A tyrosine on a helix, just past a short loop, was the most distinctive residue of the site. The target was a Mg chelatase-related protein C-terminal domain-containing protein from the Microgenomates group, possibly just one domain of it, and the binder was a nanobody.

Target sequence: MTIDELLPRVEYSALLCLNRASEQFAFSYRRYESMLRISYTIASLDQSDIVTKHQLLEALQYREQRI

Starting nanobody: EVQLVESGGGLVQPGGSLRLSCAASGSIRNIPSMAWYRQAPGKGRELVAGINGGGRTDYADSVKGRFTISRDNAKNTLYLQMNSLRPEDTAVYYCAFPLYLFRPIPLREYWGQGTLVTVSS

Backbone model:
Amino acid sequence: MTIDELLPRVEYSALLCLNRASEQFAFSYRRYESMLRISYTIASLDQSDIVTKHQLLEALQYREQRI
Amino acid sequence: EVQLVESGGGLVQPGGSLRLSCAASGSIRNIPSMAWYRQAPGKGRELVAGINGGGRTDYADSVKGRFTISRDNAKNTLYLQMNSLRPEDTAVYYCAFPLYLFRPIPLREYWGQGTLVTVSS
Repeated sequence: MTIDELLPRVEYSALLCLNRASEQFAFSYRRYESMLRISYTIASLDQSDIVTKHQLLEALQYREQRI
Repeated sequence: EVQLVESGGGLVQPGGSLRLSCAASGSIRNIPSMAWYRQAPGKGRELVAGINGGGRTDYADSVKGRFTISRDNAKNTLYLQMNSLRPEDTAVYYCAFPLYLFRPIPLREYWGQGTLVTVSS
């Protein structure tokens, strides 16, 4: 699934959260895309078609701990 | 260049309603997400409501059930219907969008000039 296909499935508040984290930690495009994909995977495991702020924050916790 | 013009603010009594509009113009392509923010005197800006490219809406807890965000793509206009207004809703309201989609980073939000909403008896 491309980033253009993912973005319509992400709530504005989740996108804002990711964009602020990206600015604060200077994400590369690959890392930014990875966060979106991870958050969508988490949403799918919760049986949701929409990434909310909750899934995005969970994804960020995984990446932030390893970097 | 992008221009955002908010309108529809004013003075209203508690329990009243207002409908805000935001006209977007300029050379922007693919505005997938838009939002309303507000800034009360002496406070920072806060997200009030967002709508994404797929039409999914989300709201701050303080306005859920009272405010409705919508947009009319044919007119390039974003709306905020505000019902059951309270004195704590008094703020300058801004239309905004993140400029993200053509570049990995940085994204920043563009804001209009704002429209004042005052809820007072």

All structures and outcomes below were computed predictions, not laboratory measurements. Each design was compared with the parent sequence, the best one up to that point. Numbering is sequential along each chain and follows no antibody scheme.

## Design 1

Carrying R56G in CDR2, the binder was predicted to be impaired in binding. Neither it nor the parent sequence could be placed reliably on the target, so no contact explained the result. R56 stayed.

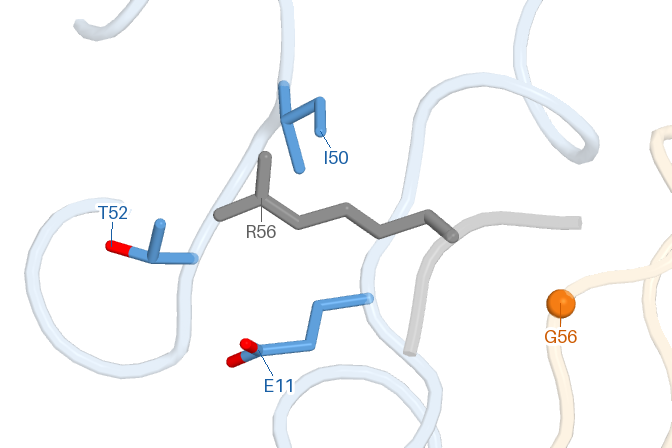
R56G with target E11, I50 and T52, showing the old side chain in gray, the new in orange and the target residues in blue. These views use one predicted model apiece and draw its polar contacts as dashes; only those that persist from model to model count as bonds in the text.

## Design 2

With Y100W in CDR3, the modelled interaction was essentially undisturbed. The larger aromatic ring left the nanobody's placement uncertain and was not kept.

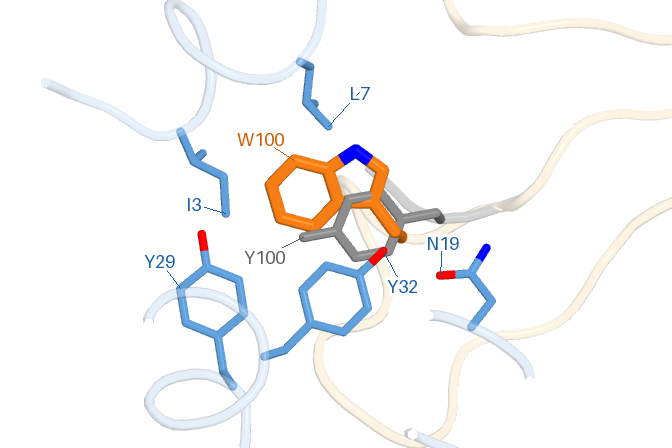
Y100W with target I3, L7, N19, Y29 and Y32.

## Design 3

The G54V, Y100W and P106L variant was predicted to bind far better and became the parent sequence. A defined interface appeared. In CDR2, V54 lay against target R9 and made a backbone-to-backbone hydrogen bond with target P8. In CDR3, W100 covered target L7, L15 and Y32, a hydrophobic patch suited to an indole, while L106 made no lasting contact. Tryptophan alone had not sufficed, so at least one of the other substitutions was needed.

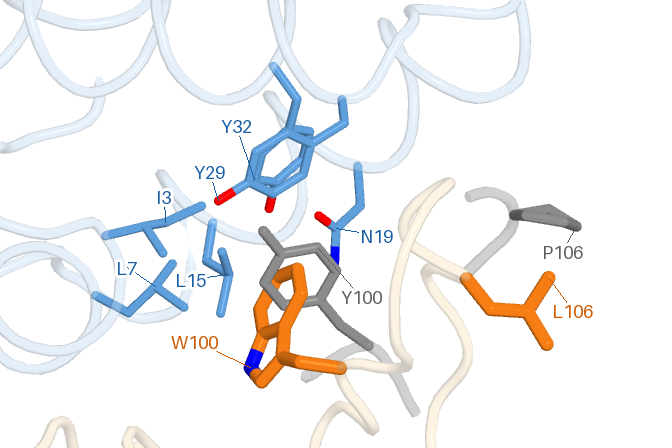
Y100W and P106L with target I3, L7, L15, N19, Y29 and Y32.

## Design 4

Variant R56G, on the new parent sequence, showed no real change in predicted affinity and was not kept. Arginine had formed a salt bridge with target E11 and rested on target I50, whereas glycine only grazed I50. Hydrogen bonds from binder Y37 to target Y12 and binder N52 to target P8 also disappeared. The salt bridge seemed dispensable.

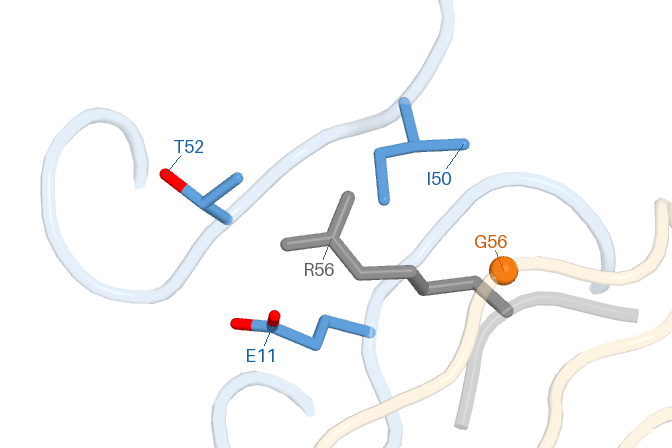
R56G with target E11, I50 and T52.

## Design 5

Carrying P32A in CDR1, the binder was about unchanged in computed binding. Proline had touched target L7 and P8. Alanine retained only P8, and binder Y37 lost its hydrogen bond to target Y12. A methyl group apparently sufficed here, but P32 stayed.

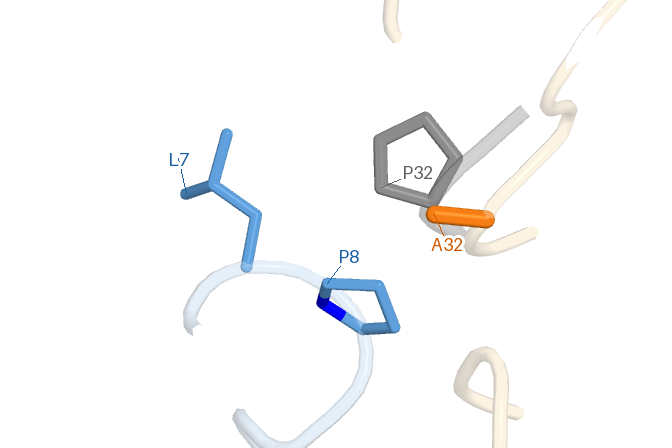
P32A with target L7 and P8.

## Design 6

Due to M34I, N52T and D58K, the modelled interaction was severely undermined, and all three were dropped. Binder M34 had only brushed target Y12, but N52 had hydrogen-bonded to the backbone of target P8 and V10, and D58 to target S13. The variant had no reliable placement. Losing these CDR2 bonds was a plausible cause, although lysine removed a like-charge pairing with target E11.

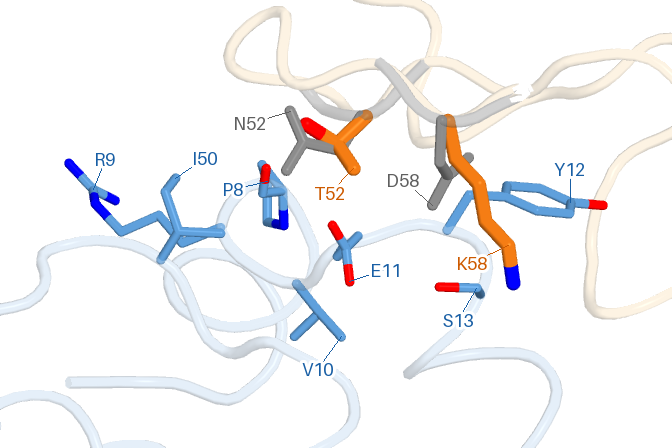
N52T and D58K laid onto the earlier design's pose, with target P8, R9, V10, E11, Y12, S13 and I50.

## Design 7

The S33G variant was judged better in predicted binding and became the parent sequence. This CDR1 serine had pressed against target Y12, which glycine scarcely touched. Binder L47 gained contact with target S13, and binder L107 with target L15, though binder Y37 lost its bond to Y12. Removing the side chain may have let the helix settle more closely.

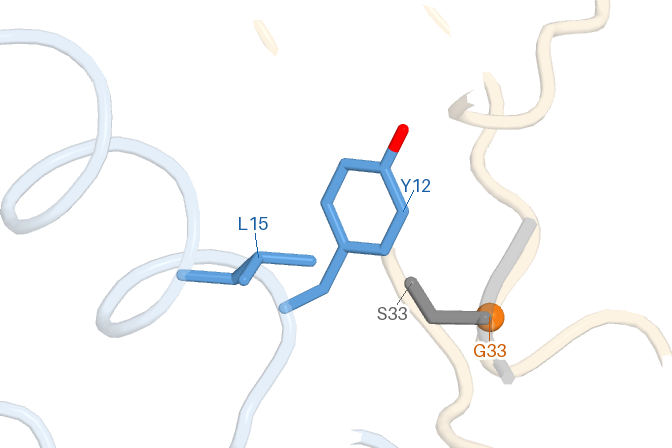
S33G with target Y12 and L15.

## Design 8

The variant with G53A, F97L and F102W showed a loss in predicted affinity and was set aside. Binder A53 touched target P8, but positions 53 and 54 both lost their backbone hydrogen bonds to it, and binder W100 lost one to target Y32. In CDR3, L97 gave up a faint contact with target Y12, while W102 met target Y29 as phenylalanine had. Crowding by the new methyl at 53 was a likely, though not isolated, cause.

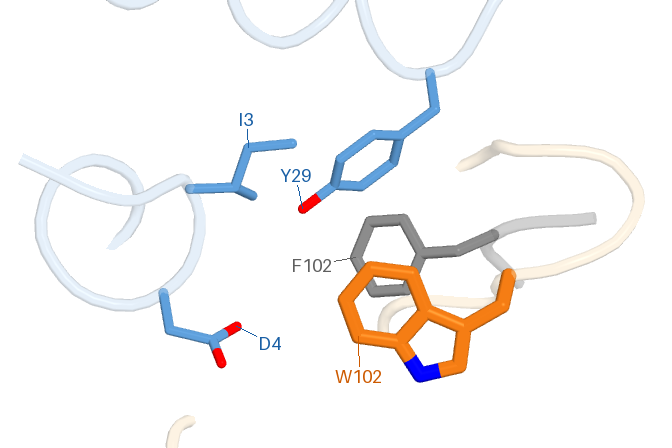
F102W with target I3, D4 and Y29.

## Design 9

Carrying G53N, D58Y and P98A, the binder was greatly impaired in predicted binding, and the parent sequence stood. Binder G53 had bonded to the backbone of target P8, D58 had bonded to target S13, and P98 had lain against target Y12. No dependable complex remained, and any of the three substitutions could have been responsible.

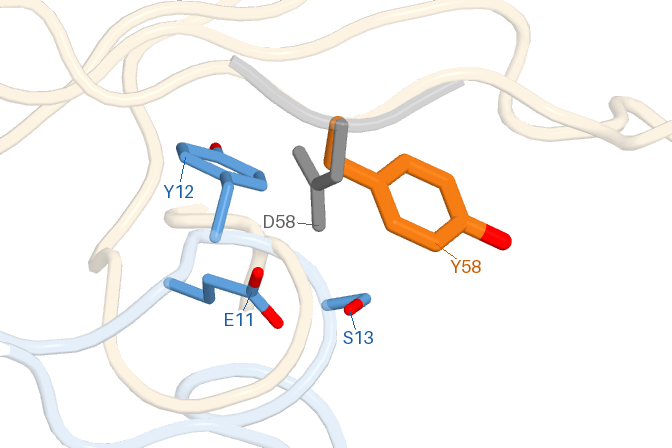
D58Y laid onto the earlier design's pose, with target E11, Y12 and S13.

## Design 10

Due to D58E and P98L, the modelled interaction was reinforced, and both were carried forward. The longer glutamate kept the bonds to target S13 and also reached the backbone of target Y12. Free backbone NH groups at the start of a helix suit a carboxylate, which may have offset the nearby charge of target E11. In CDR3, leucine extended proline's contact with Y12 to target L15 and L16. Binder Y37 also regained its bond to Y12. Neither substitution was tested alone.

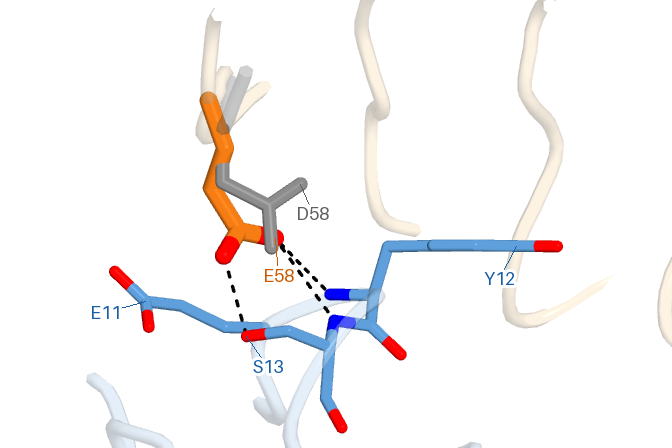
D58E with target E11, Y12 and S13.

## Design 11

The G33V, G53N and E58D variant was predicted to bind far worse and was discarded. It could not be placed with confidence. Aspartate at 58 had been tolerated earlier, so suspicion fell on replacing the binder's glycines, G33 beside target Y12 and L15, and G53 against target P8. Both spots probably had little room to spare.

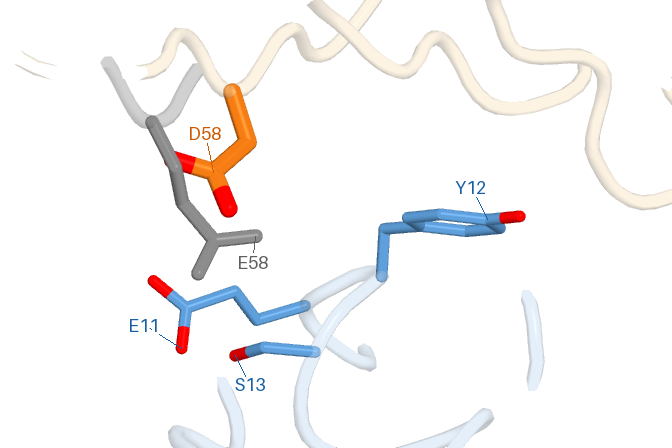
E58D with target E11, Y12 and S13.

## Design 12

The variant with P32A, I51L, R56L and L107D lost predicted affinity and was not kept. In CDR3, L107 had contacted target L7, L15 and N19, but aspartate held only the polar N19. Binder A32 lost target L7, L56 lost the salt bridge to target E11, and position 51 remained marginal. The backbone bonds from binder G53 and V54 to target P8 also vanished. Since P32A and removal of R56 had been tolerated, a charge beside the target's leucines was a reasonable suspect, though I51L could not be excluded.

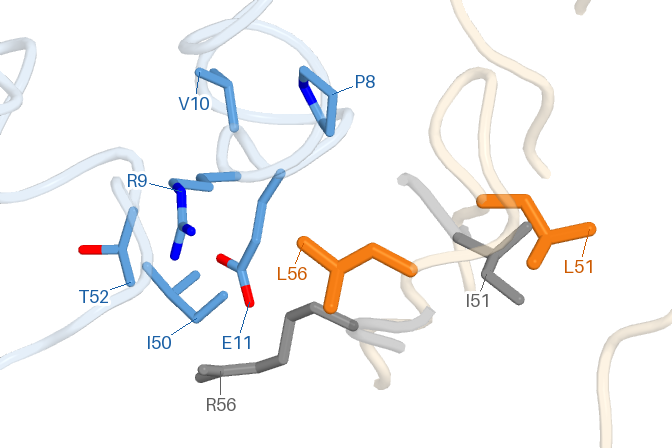
R56L and I51L with target P8, R9, V10, E11, I50 and T52.

## Design 13

Carrying F102P in CDR3, the binder was effectively unchanged in predicted binding, and the parent sequence stood. Both residues only skimmed target Y29, suggesting that the aromatic ring contributed little. Binder W100 gained a hydrogen bond to target D4 without evident benefit.

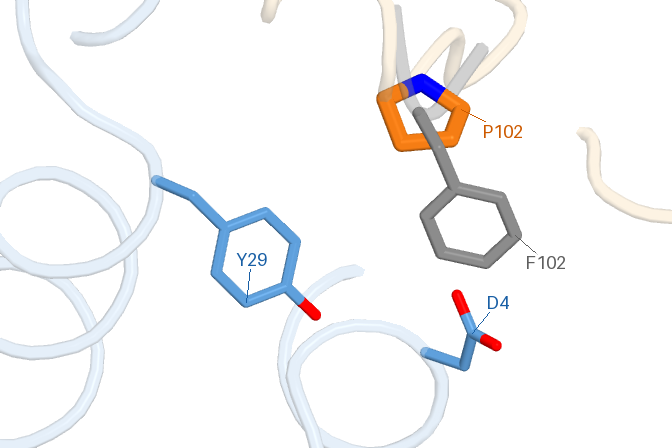
F102P with target D4 and Y29.

## Design 14

With R56G and F102P together, the computed interaction was largely undisturbed, and the pair was not adopted. Position 56 lost target E11 and I50, and P102 still skimmed target Y29. Binder N52 traded its hydrogen bond to target P8 for packing, while added contacts from binder E58 to target S13 and binder W100 to target D4 may have compensated.

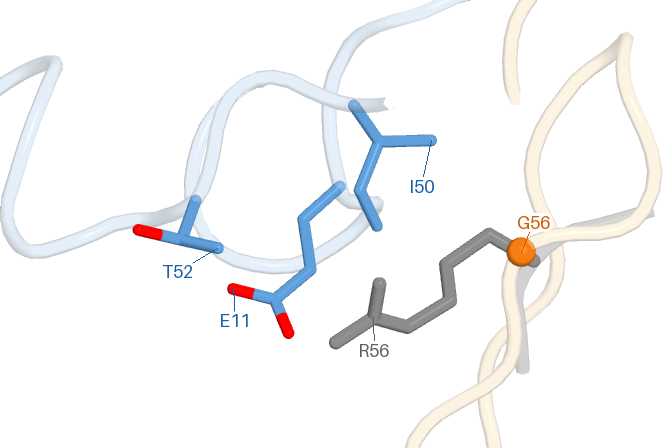
R56G with target E11, I50 and T52.

## Design 15

The R56G, L99N, F102P and P104R variant was judged better in predicted binding, and all four entered the parent sequence. Its contacts changed much as in design 14, from which it differed only by L99N and P104R, so one or both of those made the difference. Neither CDR3 position touched the target consistently, before or after, leaving the gain unexplained by contacts.

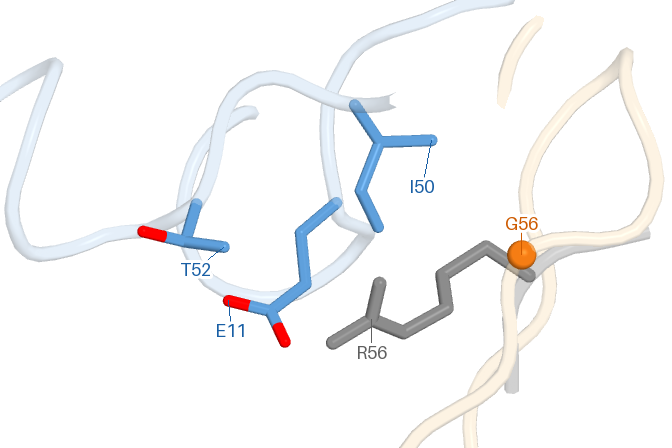
R56G with target E11, I50 and T52.

## Design 16

Variant P32G showed a loss in predicted affinity and was dropped. Proline's packing against target L7 gave way to glancing contacts with target L7, P8, V10 and L15. Hydrogen bonds from binder Y37 to target Y12 and binder W100 to target D4 were lost, although binder E109 gained one to Y12. Alanine had been tolerated earlier, so glycine may have been too small or too flexible.

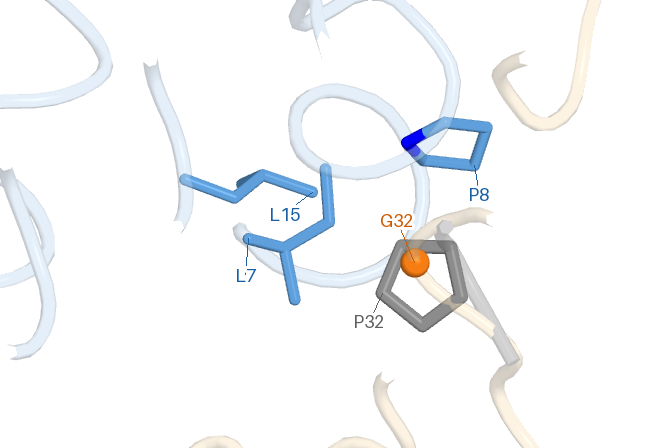
P32G with target L7, P8 and L15.

## What the predictions favored

Design 15 was the best overall, with far better predicted binding than the start and a confidently modelled interface. It carried S33G, G54V, R56G, D58E, P98L, L99N, Y100W, F102P, P104R and P106L.

Final sequence: EVQLVESGGGLVQPGGSLRLSCAASGSIRNIPGMAWYRQAPGKGRELVAGINGVGGTEYADSVKGRFTISRDNAKNTLYLQMNSLRPEDTAVYYCAFLNWLPRRILLREYWGQGTLVTVSS

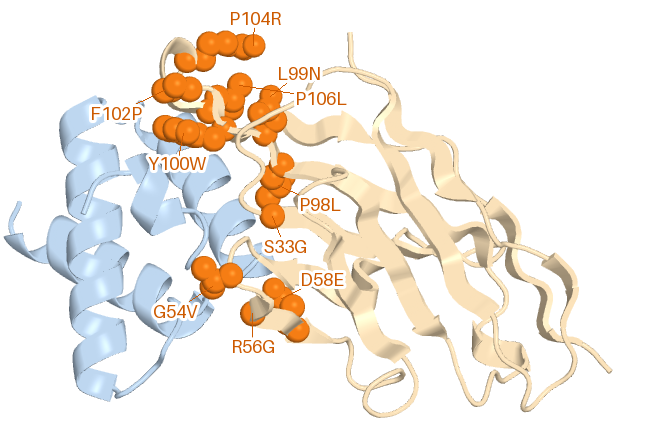
The whole final complex, with the target in pale blue, the binder in pale orange and side chains that differ from the start as orange spheres.

The predictions favored surrounding target Y12 with binder A35, L47 and L98, plus framework Y37 for a hydrogen bond. They also favored large hydrophobic CDR3 residues on the neighbouring surface: W100 on target I3, L7 and Y32, I105 on target S28, Y29 and Y32, and L107 on target L15 and N19.

Along the target's loop, the preference was for hydrogen bonds to the backbone, from binder N52 to target V10 and from binder G53 and V54 to target P8. A carboxylate at binder 58 met the start of the helix. Glycine suited binder positions 33 and 53, and proline suited 32, whereas the salt bridge from 56 and the aromatic ring at 102 were dispensable.

The predictions disfavored glycine at binder 32. On the weaker evidence of combined substitutions, they also argued against a side chain at 53, valine at 33, threonine at 52, losing the acid at 58 and placing an acid at 107.